Engineer: At the centre of this site is a target phenylalanine that both the first and third helices of a 78-residue minibinder lean on. The target is an RNA 2',3'-cyclic phosphodiesterase from unclassified Chloroflexota.

Target sequence: MAKEPTEELRLFVACELPDDVRQALGRLQDDLRRLGASRLRWVRPEGIHVTLKFLGAVEASRVEKITSALAAAVEPFELRLRPAEVGGFGGARLRVVWVGLEGDIEALASLAKRVDRALRPLGFPREGRPFAAHLTLARVPDLVPSEERQQLAGLIERYRPPPLPSMILREVYLMRSILGPGGSVYQRLASFPREA

Starting binder: MTKKEREEKQELLQKLVDELFQALGIPPNPPYDTPEENAKFFDLMSDEELDALEKELRELLKEIDAYAEKERKRRKKQ

A model of the two together, with the target as the first chain:
Amino acid sequence: MAKEPTEELRLFVACELPDDVRQALGRLQDDLRRLGASRLRWVRPEGIHVTLKFLGAVEASRVEKITSALAAAVEPFELRLRPAEVGGFGGARLRVVWVGLEGDIEALASLAKRVDRALRPLGFPREGRPFAAHLTLARVPDLVPSEERQQLAGLIERYRPPPLPSMILREVYLMRSILGPGGSVYQRLASFPREA
Amino acid sequence: MTKKEREEKQELLQKLVDELFQALGIPPNPPYDTPEENAKFFDLMSDEELDALEKELRELLKEIDAYAEKERKRRKKQ
């Protein structure tokens, strides 16, 4: 008698943000809300990641092979990064609000490429787009009227965030996304590099 | 559009949505971001609205790619 859903997990590979950076991004989102950006779908601060690759819905039985491939691909590293300017995608019809990253961006992009390459033999599609180093803060729902989108785009273009803390990232995680009552919750399945 | 052309358009739109989530670095959030839920929205849209959505998704992806390339060039100059 089968009853559990199939053991499919929604997986992605990412770096996590330190708590002080998460808190700073949360305050940034609060600032934007107070300035009039109240109708956005905000990414909760604990859900903001530096995502290297999405894996999608993956059978749980495949996690061990994925973990092994990532363990082989991720050498010890240190990335010094800082969230910097706030921007938007979509122009006058604003769709996404993000914060850009500065610092070791080339090394970050190289790490993402290495992860992508390591997972291709397991059947994960090659990433065809260049790596964009940013953190997504919010999406603008389709139901937001055009005039309001244009006002939000102007607000985002003019917004100057306060200085945000730097971070040093030394770990990559295999992450699971779980739908909960308040939105998605994230679970670390494995960390990389593994100790020697 | 014919029924077949409309089905092909919807498949293309779903592919573009998947590419968008990947490019934005945010995981799809079931059940709201599934092909089944997206198909319901596509079914309610006119042919003109589907064409406009395709154009918007392609422009958004181009904008993200341009941002990534601009950052790549900045890194090389340093």
């Amino acid at each position: 008698m089968a009853k559990e859903p199939t053991e499919e997990l929604r997986l992605f590979v990412a770096c996590e943000l330190p708590d002080d950076v998460r808190q700073a991004l949360g305050r940034l989102q609060d600032d934007l809300r107070r300035l009039g950006a109240s109708r956005l779908r905000w990414v909760r601060p604990e859900g903001i990641h530096v995502t290297l690759k999405f894996l999608g819905a993956v059978e749980a039985s495949r996690v061990e092979k994925i973990t092994s491939a990532l363990a082989a691909a991720v050498e010890p590293f240190e990335l010094r990064l800082r969230p910097a300017e706030v921007g938007g995608f979509g122009g006058a019809r604003l769709r996404v609000v993000w914060v850009g990253l500065e610092g070791d961006i080339e090394a970050l992009a190289s790490l993402a490429k290495r992860v992508d390459r390591a997972l291709r033999p397991l059947g994960f599609p090659r990433e065809g787009r260049p790596f964009a180093a940013h953190l997504t803060l919010a999406r603008v729902p389709d139901l937001v009227p055009s005039e309001e989108r244009q006002q939000l785009a102007g607000l985002i273009e003019r917004y100057r965030p306060p200085p945000l803390p730097s971070m040093i990232l030394r770990e990559v995680y295999l992450m699971r996304s779980i739908l909960g009552p308040g939105g998605s919750v994230y679970q670390r399945l494995a960390s990389f590099p593994r100790e020697a | 559009m014919t029924k077949k052309e409309r089905e092909e358009k919807q498949e293309l739109l779903q592919k573009l949505v998947d590419e968008l989530f990947q490019a934005l670095g945010i995981p799809p959030n079931p059940p709201y971001d599934t092909p089944e839920e997206n198909a319901k929205f596509f079914d309610l849209m006119s042919d003109e609205e589907l064409d406009a959505l395709e154009k918007e998704l392609r422009e958004l992806l181009k904008e993200i790619d341009a941002y990534a390339e601009k950052e790549r060039k900045r890194r090389k100059k340093q």

Analyst: All structures and outcomes here are computed, not measured. Changes always refer to binder residues.

Engineer: How would you characterise the binding outcome of L24V+L61P?

Analyst: Impaired binding is predicted. Valine at 24 keeps the backbone hydrogen bonds to target H134 and T136 and still meets F89, but no longer reaches V96. Proline at 61 still touches target R129 but may distort helix 3, and binder E19 loses its R129 salt bridge. Either change could be responsible.

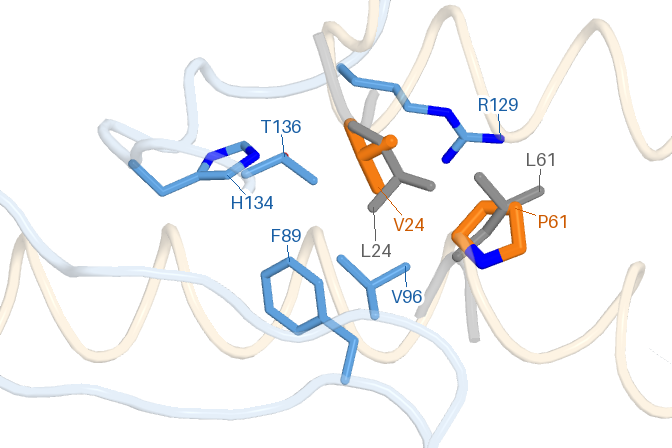
L24V+L61P, with old side chains gray, new ones orange, and target residues including F89, V96 and R129 blue. Here and below, any dashes link polar atoms that lie close in one sampled model; the text counts only contacts that most of the models share.

Engineer: Is E56R+I64L deleterious to binding?

Analyst: Yes, severely, in the prediction. In helix 3, E56 pairs with target R93 and R95, while I64 rests on target F89. Arginine would plausibly be repelled there, but the variant cannot be placed reliably.

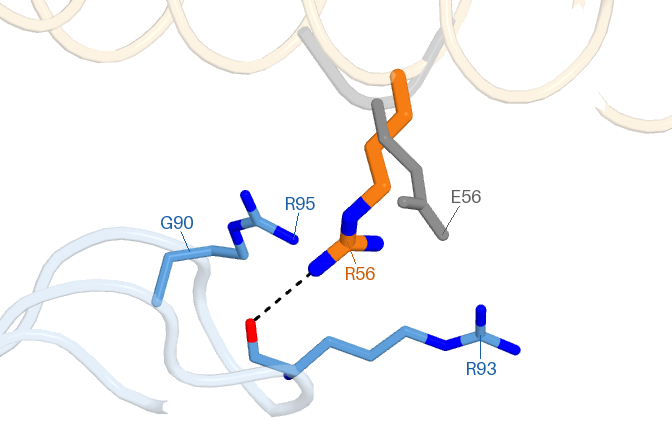
E56R beside target G90, R93 and R95.

Engineer: Is binding preserved with L24F+L61K+I64M?

Analyst: No, predicted binding is reduced. L24 and I64 both lie against target F89, and L61 against target R129. Reshaped packing or lysine beside arginine could hurt, though the new arrangement is too uncertain to tell.

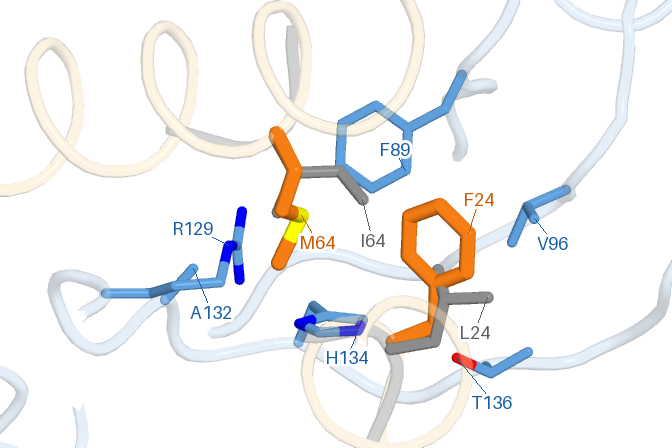
L24F+I64M near target F89, V96 and A132.

Engineer: Could P30M+E56D weaken the interaction?

Analyst: Unlikely; it is expected to stay similar, so the starting design remains the current lead. D56 keeps the salt bridges to target R93 and R95, suggesting charge matters more than length. Loop position 30 trades packing on target R10 for glancing contact with L179 and S184.

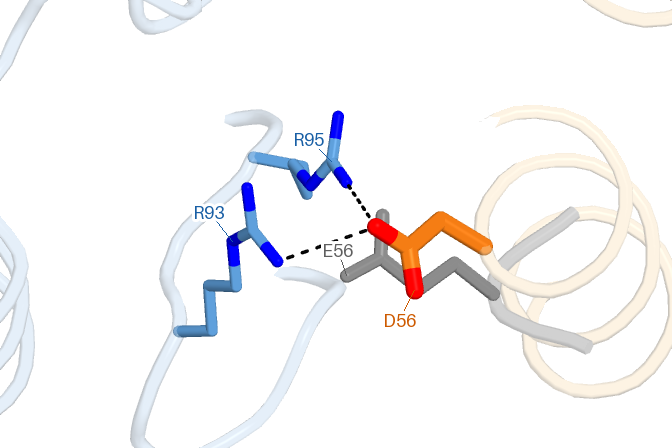
E56D beside target R93 and R95.

Engineer: What is the outcome of I26V+E63S?

Analyst: Impaired binding, as modelled. The smaller loop residue V26 retains target T136 but loses R139. S63 only grazes target F89 and G90, where glutamate covered the ring and hydrogen-bonded to the glycine backbone. Both replacements may simply be too short.

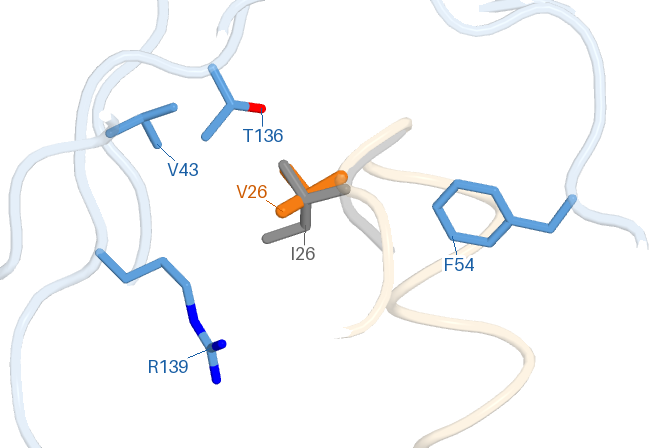
I26V near target V43, T136 and R139.

Engineer: Is I26L+P30D+M45F deleterious?

Analyst: Yes, it is predicted to be. Beforehand, I26 lies against target T136 and R139, P30 meets target R10, and M45 has no steady partner. Without a dependable structure for the variant, none of these loop changes can be singled out.

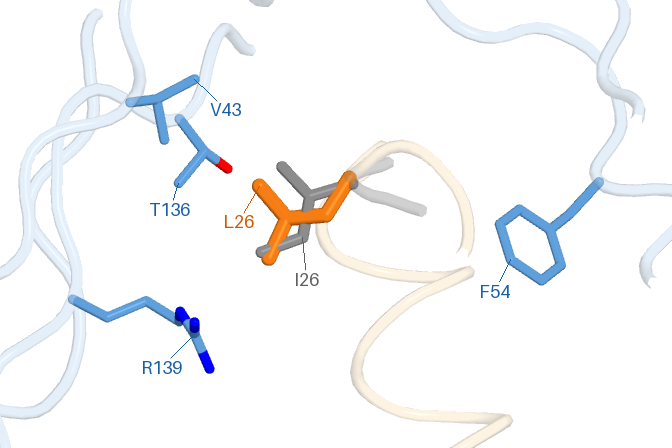
I26L near target V43, T136 and R139.

Engineer: Does Q22K+L24I preserve binding?

Analyst: It is predicted to preserve and improve it, making this the current lead. In helix 1, K22 keeps the contact with target F54. I24 holds target V96 and shifts from F89 toward R139, retaining the backbone bond to T136 but not H134. Binder Y32 also gains target R41. Isoleucine's shape may fit better, but neither change is isolated.

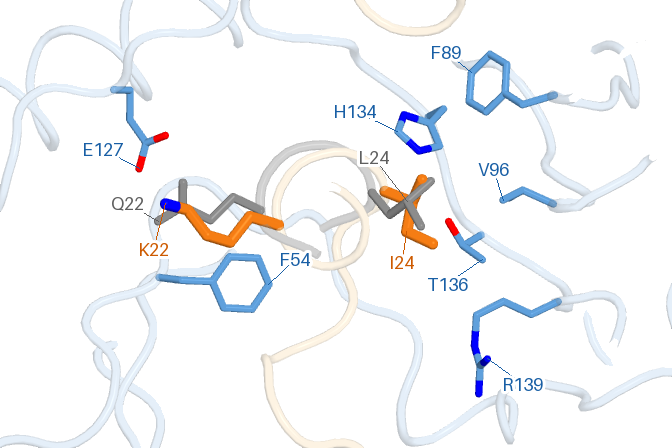
Q22K+L24I among target F54, F89, V96 and R139.

Engineer: Could Y32E+E71Q weaken the interaction?

Analyst: Unlikely; it is expected to strengthen it, and both changes carry forward. In the loop, E32 stays against target R41 and adds a salt bridge to R139, suiting that basic patch. In helix 3, Q71 keeps target I105 and A133 and adds a hydrogen bond to the L101 backbone, plausibly because an amide can donate where a carboxylate cannot.

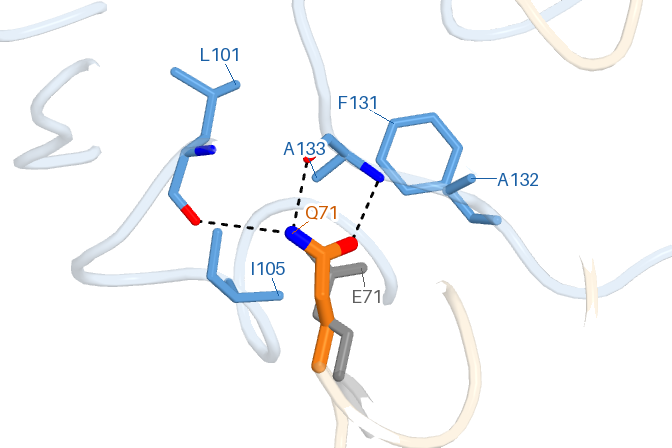
E71Q beside target L101, I105 and A133.

Engineer: How would you characterise L57K?

Analyst: Improved binding is predicted, and it joins the current lead. This helix 3 leucine had no stable target contact, whereas lysine forms a salt bridge with target D142. Binder E56 also swaps target R93 for R149. As the round's only change, L57K earns the credit, probably through its new charge pair.

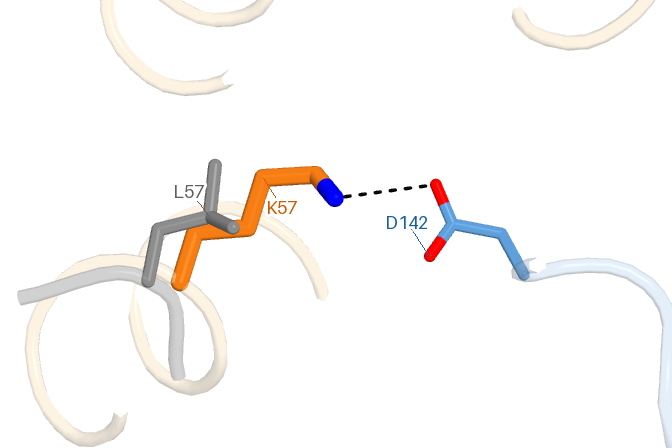
L57K beside target D142.

Engineer: Is I24F+Y67L deleterious?

Analyst: Yes, according to the prediction. F24 has the same partners as I24 in the current lead, while L67 keeps target F89 and W98 and adds A132 and H134. These contacts don't explain the decline, although phenylalanine at 24 has now appeared in two losing combinations.

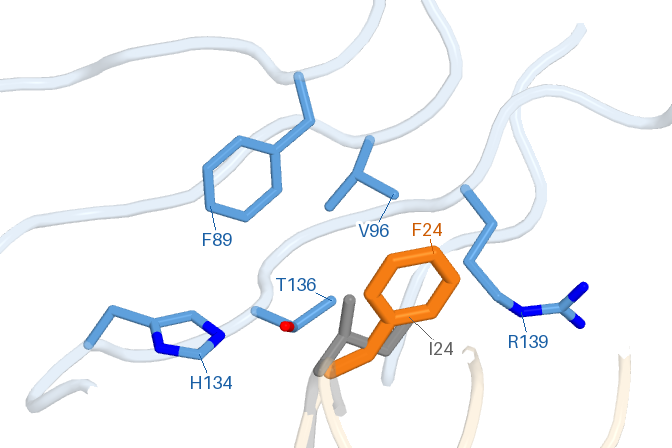
I24F among target F89, V96 and R139.

Engineer: Is binding preserved with F21W+E32T?

Analyst: No, modelled binding is reduced. F21 in helix 1 presses against target R139, which tryptophan hardly reaches. T32 keeps target R41 and adds a hydrogen bond to it, but removes a negative charge near two arginines. Either loss might contribute.

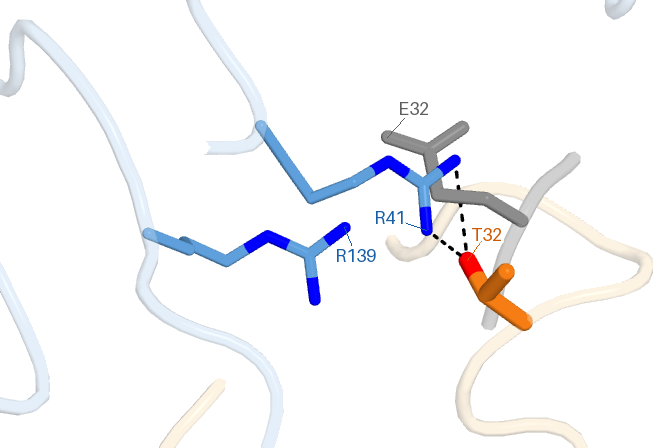
E32T beside target R41 and R139.

Engineer: Could I26N+F41K+K57L weaken the interaction?

Analyst: Yes, it is expected to. N26 exchanges packing on target R139 for a hydrogen bond. In helix 2, F41 lay against target D142 and L143, while lysine merely brushes D142. L57 gives up the D142 salt bridge, undoing a change that helped alone, so it probably shares the blame.

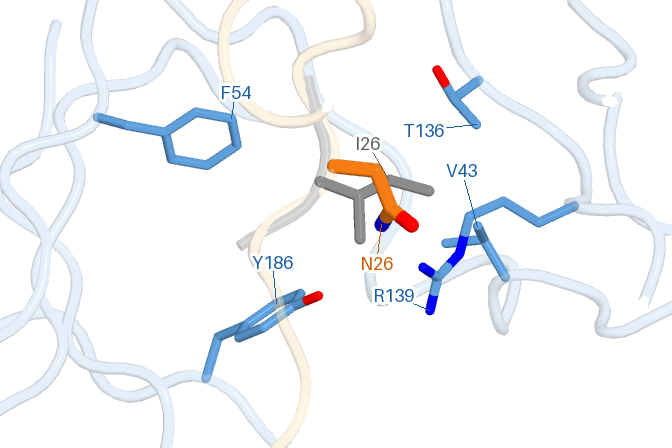
I26N near target V43, T136 and R139.

Engineer: What is the outcome of I64R+Y67Q+R75E?

Analyst: Greatly impaired binding is predicted, with no trustworthy placement. I64 and Y67 cover target F89, Y67 also meets target W98, and R75 lies along target I105 and E106. Polar replacements probably suit the aromatic patch poorly, and E75 could repel E106.

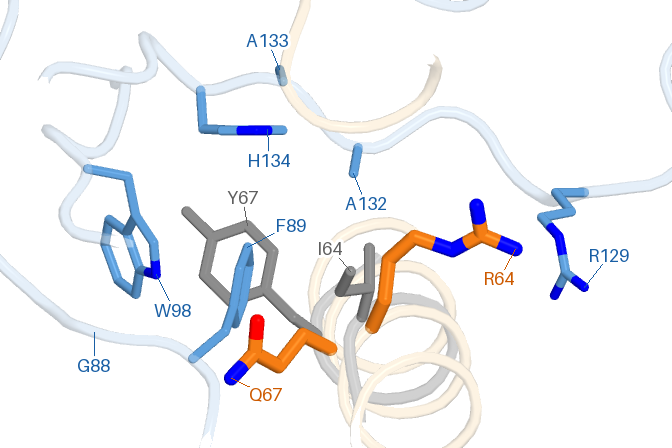
I64R+Y67Q laid onto the earlier design's pose, near target F89, W98 and R129.

Engineer: Is N29D+Q71H+R75K deleterious?

Analyst: Yes, as computed. The loop's D29 gains hydrogen bonds to target S184, where N29 had only faint contacts with target R10 and L179. However, H71 loses target I105 and A133, and K75 loses target I105 and E106. Loosening this end of helix 3 may outweigh the gain.

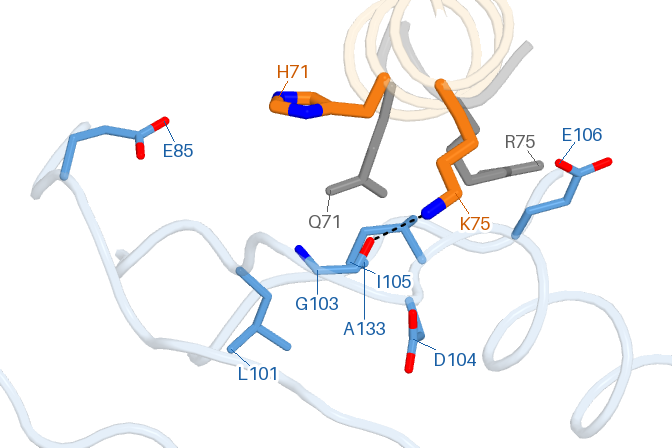
Q71H+R75K near target E85, I105, E106 and A133.

Engineer: Is binding preserved with I26L+F41V+F42W?

Analyst: Preserved and improved, in the prediction, so this becomes the current lead. L26 keeps target T136 and R139 and also reaches V43. V41 retains target L143 but leaves D142, to which W42 now hydrogen-bonds, something the previously unengaged phenylalanine ring could not do. I26L also appeared in a losing round, so its effect may depend on its company, and the credit belongs to the set.

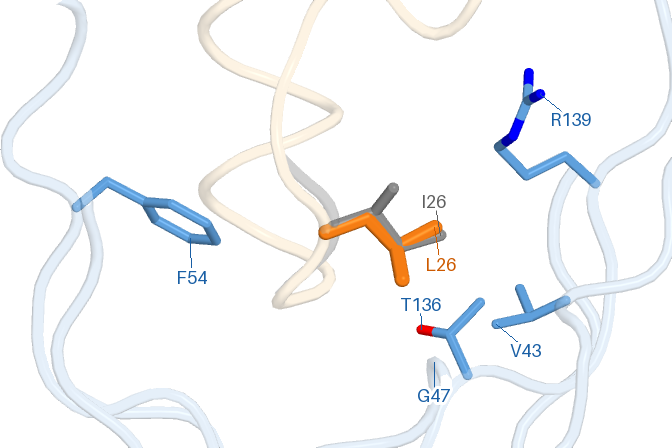
I26L among target V43, G47, T136 and R139.

Engineer: Which design is best overall?

Analyst: The one carrying Q22K+L24I+I26L+Y32E+F41V+F42W+L57K+E71Q. It is predicted to bind far better than the start, with a confidently modelled interface.

Final binder: MTKKEREEKQELLQKLVDELFKAIGLPPNPPEDTPEENAKVWDLMSDEELDALEKEKRELLKEIDAYAEKQRKRRKKQ

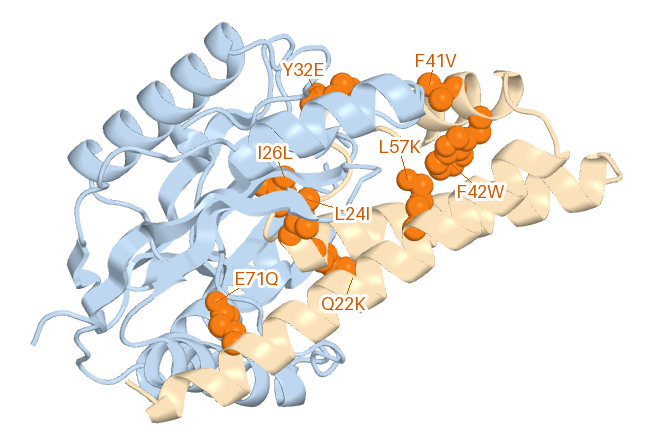
The whole final complex, with the target pale blue, the binder pale orange and side chains that differ from the start as orange spheres.

Engineer: What does this target want from a binder?

Analyst: The predictions favor medium-sized aliphatic side chains where helix 1 turns into the loop: isoleucine at 24 against target F89, V96 and R139, and leucine at 26 against target V43, T136 and R139. The backbone at 24 and 25 bonds to target H134, T136 and T51, while binder F21 rests on target R139. Along helix 3, they favor keeping L60, I64 and Y67 over the target's aromatic patch of F89 and W98, with glutamine at 71 bonding to the target A133 backbone.

Around that core they favor complementary polar groups: an acid at 32 near target R41 and R139, an acid at 56 for target R93 and R95, and lysine at 57 with tryptophan at 42 for target D142. Only K57's benefit is shown in isolation.

Judging from combined changes, the predictions disfavor positive charge at 56, polar replacements at 64 and 67, valine or phenylalanine at 24, valine or asparagine at 26, and proline within helix 3.